Substitutions in a minibinder against ribosomal protein eS24

The target is small ribosomal subunit protein eS24 from Thermoprotei.

Target sequence: MGKNVQVGEFAGEVVEEKYNPLIRRREVVLRIGHVGKGTISRGLVRAELARLYNVSVEHVYVKKIETEYGMGVSVVKAHIYDSPDRARYFEPEYIVKRNEEALQKLQQAQGG

Starting binder sequence: SKLMEKRFLKEVDKLLDEVDDDMDKDEFLDRYTAIIEKFLAMGGISLAFAERELKKAFKKYKAKKERIKANQ

The two are predicted to dock like this:
């Protein structure tokens, strides 16, 4: 347990981390506490995981964000590949698109 | 061992036969990983063998998905 991460205003913790040596990626589960402040940005999670693992965003794919309403906690599953080429080879295309669009949204929100 | 490698490849072939329109990359890789973990636990295959075979199996998965799309 657990690297600490800051996702915007919210503190989070990596609660599970497993390296898949066959696919050459990290498979991580992150818990983020938030106090009724809306949904967690997929793009921001992607960017902050890239910083945490010292890679570019092209290595990082957010798979799922599940919010437990009333609990103020979101659980995030993500894959962090050894290289961008491996990510595009193994990651489903709809996940790649979703993560690209989420980053575009973040960049628009931060300054157009 | 050679016997366990043969058994492993048989299970991979069975998985490949089960690939259909609904099986995406995540499901295929999850099922493939489960096969590998089973055979690693039994001590019958090495991680290096499993890595080499992953590339071959995933290529076959992608080729089958292309054939399925072409027949729709």

None of these binders has been made or assayed, so all structures and binding effects are predictions.

1. The first candidate substitutes K to Y at binder position 59, where the lysine on helix 3 has no steady target contact. Predicted binding is essentially unchanged, and the start remains the running best. The tyrosine finds no lasting partner either, which probably explains the tie.

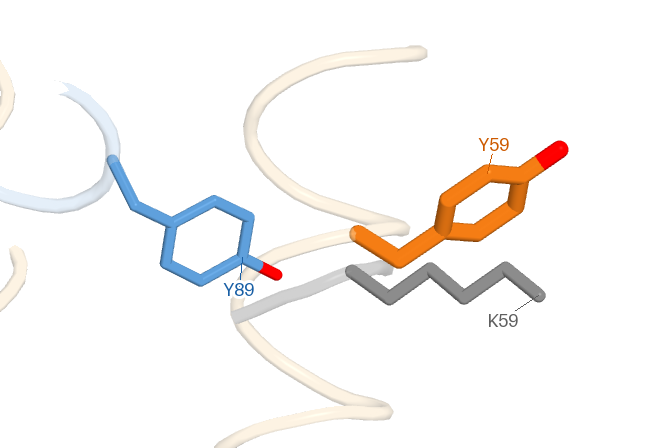
K to Y at position 59 near target Y89, with the old side chain gray, the new one orange and the target blue. Dashes in these pictures mark polar contacts in a single prediction; some don't hold up in repeat predictions, and the text doesn't count them.

2. T to K at position 33 replaces a helix 2 threonine that only grazes target N20 and I23. The result is a predicted loss. No reliable bound arrangement emerges; a long, positive side chain may fit poorly here.

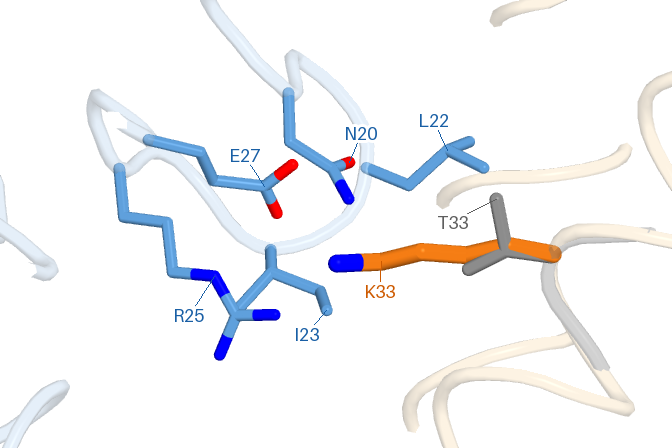
T to K at position 33, overlaid on the earlier pose, with target N20, I23 and R25.

3. F to W at position 58 enlarges a helix 3 ring resting against target Y89 and F90. This candidate is a poorer predicted binder. Its placement is uncertain, but the bulkier indole may not fit against the aromatic pair.

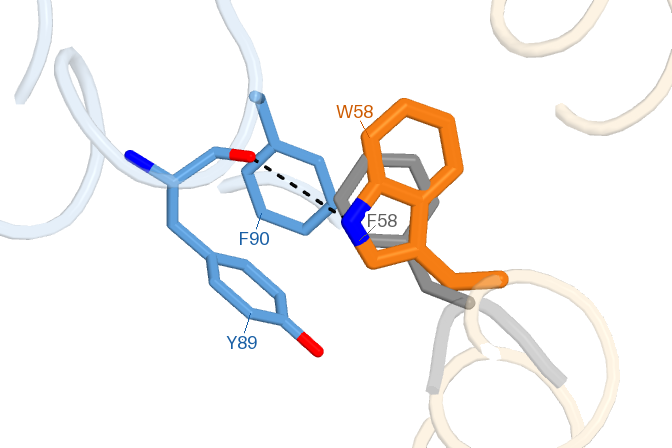
F to W at position 58, with target Y89 and F90.

4. Three substitutions come together: D to G at position 26, T to K at position 33 and F to L at position 58. The aspartate forms a salt bridge with target K63 and touches P92, the threonine grazes target N20 and I23, and the phenylalanine meets target Y89 and F90. The combination is predicted to impair binding. It yields no dependable pose, and although the lysine is unfavorable alone, each substitution's share is unknown.

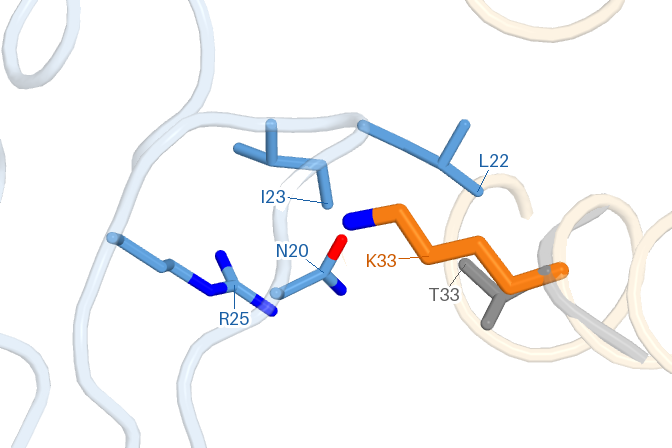
T to K at position 33, superimposed on the earlier pose, with target N20, L22 and I23.

5. This candidate combines K to L at position 25, L to F at position 47 and L to Y at position 54. On the target, the lysine contacts P92 and the Y89 backbone, the first leucine P21 and L22, and the second L22 and F90. A predicted loss follows. The complex cannot be modelled with confidence, so crowding by the new rings is only a possibility.

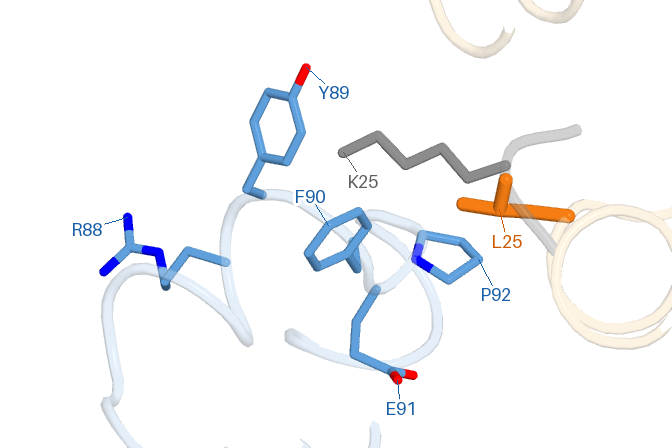
K to L at position 25, with target Y89, F90 and P92.

6. D to Y at position 26 replaces the helix 2 aspartate that pairs with target K63, touches P92 and sits near the like-charged E91. The candidate is a poorer predicted binder. Its contacts are unresolved, but the salt bridge plausibly matters more than any relief from repulsion.

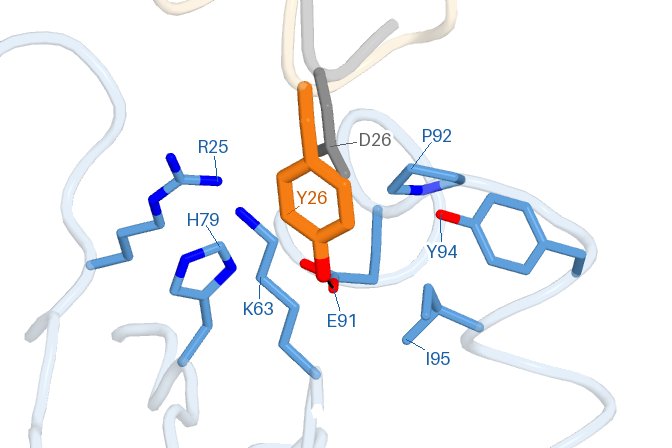
D to Y at position 26, with target K63, E91 and P92.

7. K to F at position 55 changes a helix 3 lysine that just brushes target Y89. This brings a predicted gain and becomes the running best. The phenylalanine lies against target R86, Y89 and F90, while binder E51 gains a salt bridge to target R86. A flat, nonpolar ring probably covers this aromatic patch better than a flexible, charged chain.

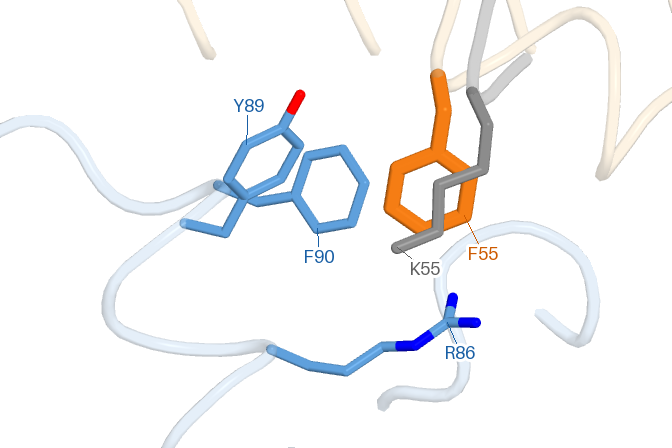
K to F at position 55, with target R86, Y89 and F90.

8. I to V at position 36 shortens a helix 2 side chain in contact with target L22. The candidate is a far better predicted binder and is carried forward. Valine touches the same leucine, so the contacts do not explain the gain; one fewer carbon may let the surfaces settle together.

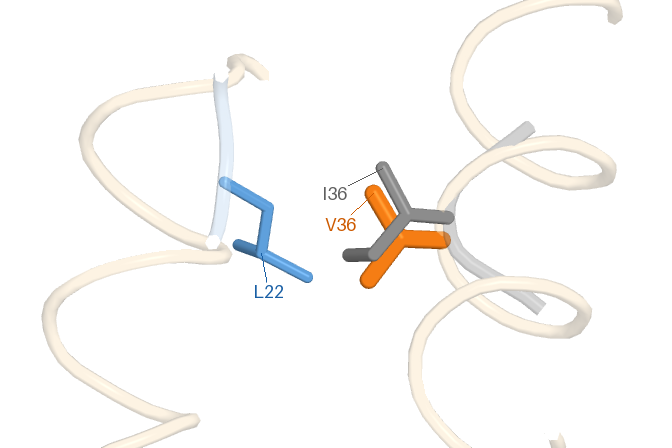
I to V at position 36, with target L22.

9. A to V at position 50 enlarges a helix 3 residue that scarcely reaches target L22. The predicted loss is large. Valine's own contact remains marginal, and binder L47 loses its packing against target L22, suggesting that the branched side chain disturbs its neighbors.

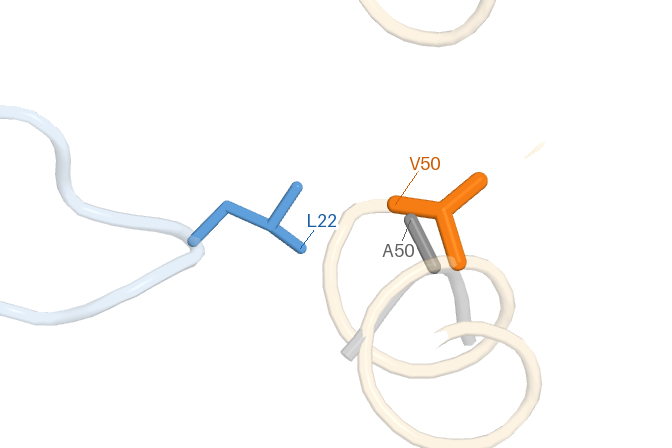
A to V at position 50, with target L22.

10. L to W at position 54 replaces the helix 3 leucine lying against target L22 and F90. It is predicted to impair binding severely. Tryptophan hydrogen-bonds to target Y89 and contacts Y89 and F90, but leaves L22. Binder F55 also loses target R86 and F90, and binder K25 loses target P92, so the large ring probably displaces surrounding packing.

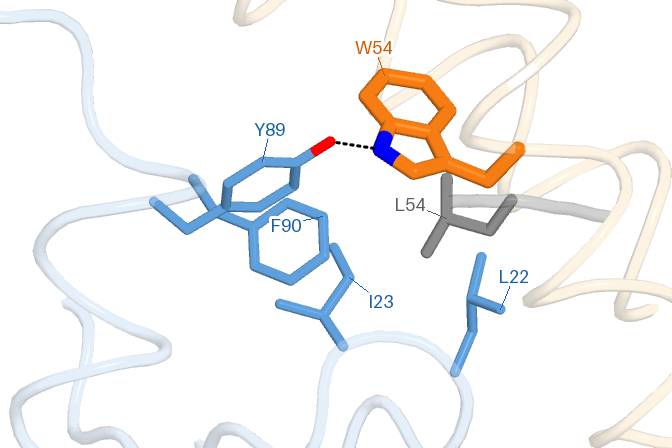
L to W at position 54, with target L22, Y89 and F90.

11. The next candidate carries K to A at position 25, L to P at position 47 and K to D at position 59. In the running best, binder K25 touches target P92, binder L47 meets target P21 and L22, and binder K59 has no steady partner. The set is predicted to improve binding, and all three substitutions enter the running best. Alanine retains the P92 contact, proline has no stable one, and aspartate hydrogen-bonds to target Y89. Binder F55 and K62 gain backbone-mediated hydrogen bonds with that tyrosine, and binder D26 pairs with target R25, although F55 leaves target R86. The added polar contacts may account for the gain, but no single substitution can be credited.

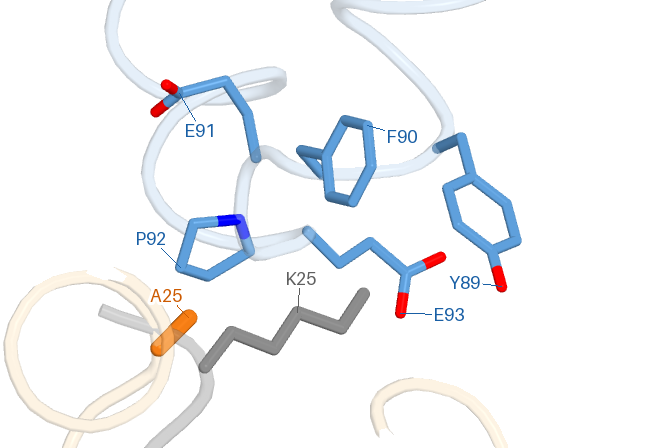
K to A at position 25, with target Y89, F90 and P92.

12. L to Q at position 54 puts an amide where leucine meets target L22 and F90. The outcome is a predicted loss. Glutamine keeps both contacts and hydrogen-bonds to the target L22 backbone, but binder F55 separates from target F90. The new bond apparently does not repay placing a polar group in nonpolar surroundings.

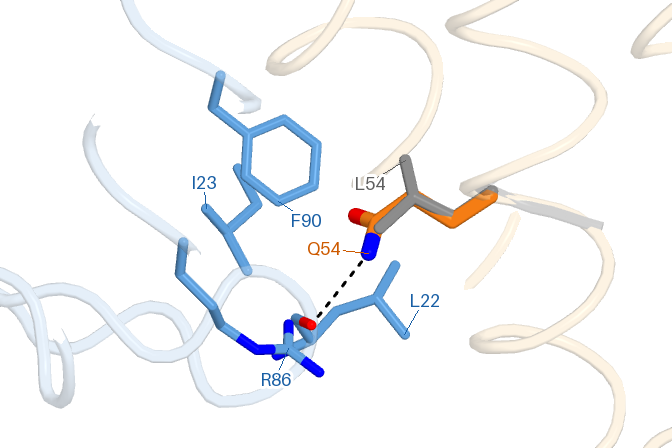
L to Q at position 54, with target L22 and F90.

13. D to E at position 21 lengthens a binder loop residue with no consistent target contact. Predicted binding stays about level, and the running best is retained. Glutamate keeps the charge and likewise engages nothing, which likely explains the result.

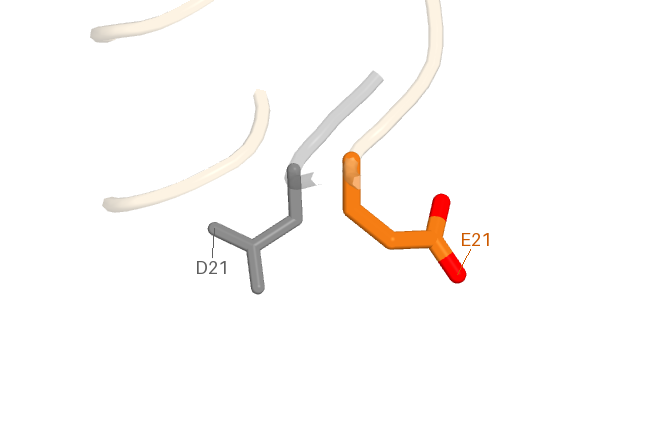
D to E at position 21, with no target residue close enough to draw.

14. T to P at position 33 replaces a threonine that, in the running best, hydrogen-bonds to target N20. This makes a poorer predicted binder. Proline rests against target L22 instead; it lacks the hydroxyl for that bond and may also strain helix 2.

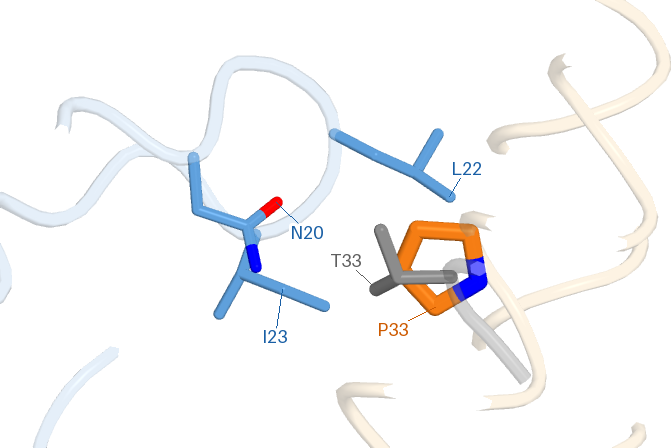
T to P at position 33, with target N20, L22 and I23.

15. A to L at position 25 enlarges the helix 2 residue touching target P92. A large predicted loss results. Leucine still reaches P92, but the salt bridge from binder D26 to target R25 disappears, as do the hydrogen bonds from binder F55 and K62 to target Y89. The extra bulk may shift the binder out of position for these bonds.

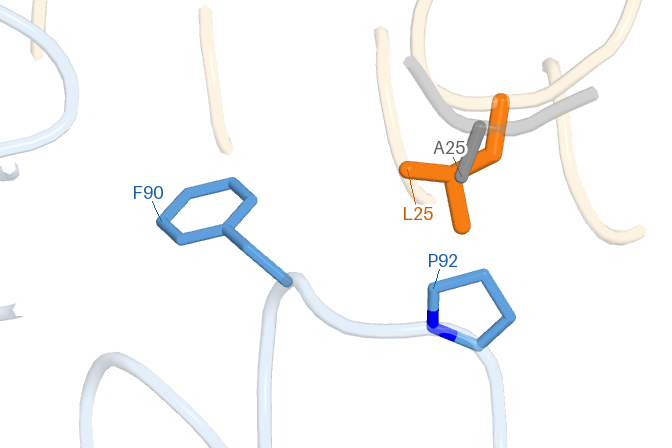
A to L at position 25, with target F90 and P92.

16. A to W at position 25 accompanies Y to F at position 32 and F to L at position 58. The original residues touch target P92, L22 and the Y89 and F90 pair, respectively. Together the substitutions are predicted to impair binding greatly. Tryptophan adds packing and a backbone hydrogen bond at target F90, phenylalanine keeps L22, and leucine loses Y89. Binder E37 gains a salt bridge to target K18, but binder D26 loses target R25, and binder F55 and D59 lose their hydrogen bonds to target Y89. Bulk at position 25 may again contribute, though it is not isolated here.

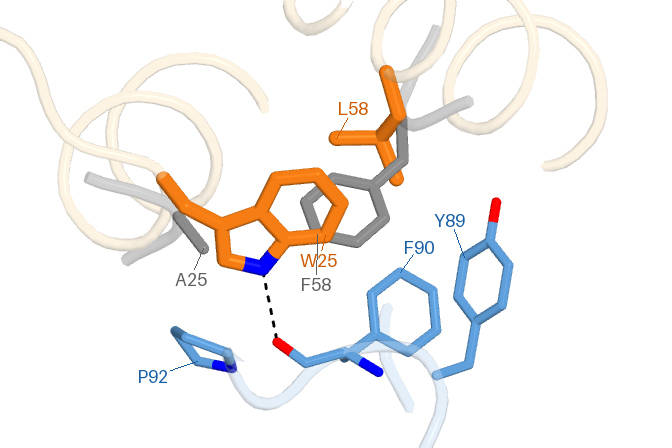
A to W at position 25 and F to L at position 58, with target Y89, F90 and P92.

17. This candidate joins A to F at position 50, F to V at position 55 and F to M at position 58. The alanine grazes target L22, and both original phenylalanines lie against target Y89 and F90. It is a poorer predicted binder. Positions 50 and 58 keep their contacts, while valine retains only the backbone hydrogen bond to target Y89. Links from binder D26 to target R25 and binder T33 to target N20 also vanish. Lost ring packing at position 55 is one plausible contributor.

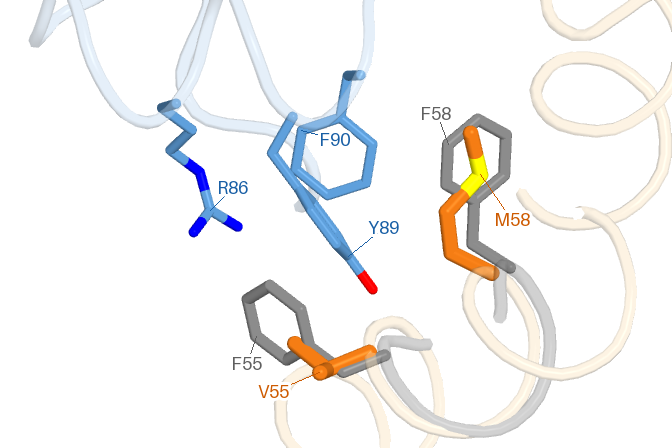
F to V at position 55 and F to M at position 58, with target R86, Y89 and F90.

18. L to Y at position 54, now on its own, replaces the leucine contacting target L22 and F90. The candidate is a much poorer predicted binder. Tyrosine keeps both partners and adds target I23, but binder L29 loses target F90 and binder A25 loses target P92. As with tryptophan, the ring seems to make room at its neighbors' expense.

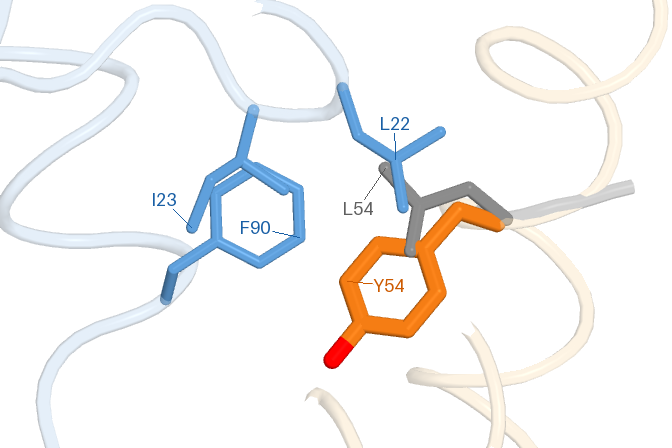
L to Y at position 54, with target L22, I23 and F90.

The best design overall is candidate 11, a far better predicted binder than the start, with a confidently modelled interface. It carries K to A at position 25, I to V at position 36, L to P at position 47, K to F at position 55 and K to D at position 59.

Final binder sequence: SKLMEKRFLKEVDKLLDEVDDDMDADEFLDRYTAIVEKFLAMGGISPAFAERELFKAFDKYKAKKERIKANQ

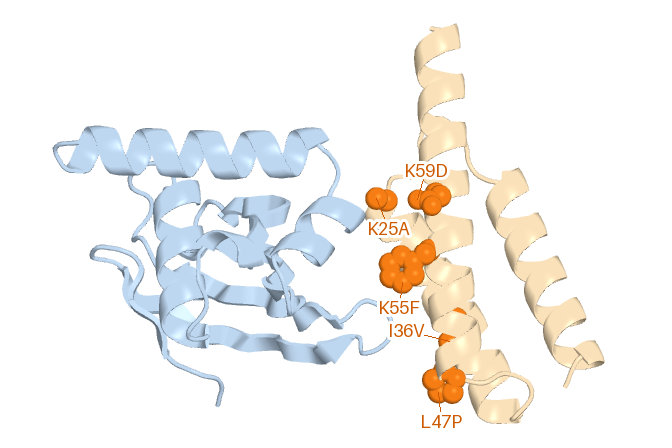
The whole final complex, with the target pale blue, the binder pale orange and side chains that differ from the start as orange spheres.

The predictions favor closely fitted nonpolar contacts from binder helices 2 and 3 to two target patches. Target Y89 and F90 suit phenylalanine at binder positions 55 and 58. The target loop bearing L22 and I23 is covered by binder L29, Y32 and V36, with valine strongly preferred over isoleucine. Leucine at position 54 spans both patches, and alanine is favored at positions 25 and 50.

Around this core, the preferred model pairs acidic binder residues with basic target ones: D26 with R25 and K63, and E51 with R24 and R86. Hydrogen bonds link binder T33 to target N20, and binder D59, K62 and the F55 backbone to target Y89. The predictions disfavor large rings or glutamine at position 54, leucine at 25, tyrosine at 26, lysine or proline at 33, valine at 50 and tryptophan at 58. Even a side chain that adds a contact can lower predicted binding when neighboring contacts are lost.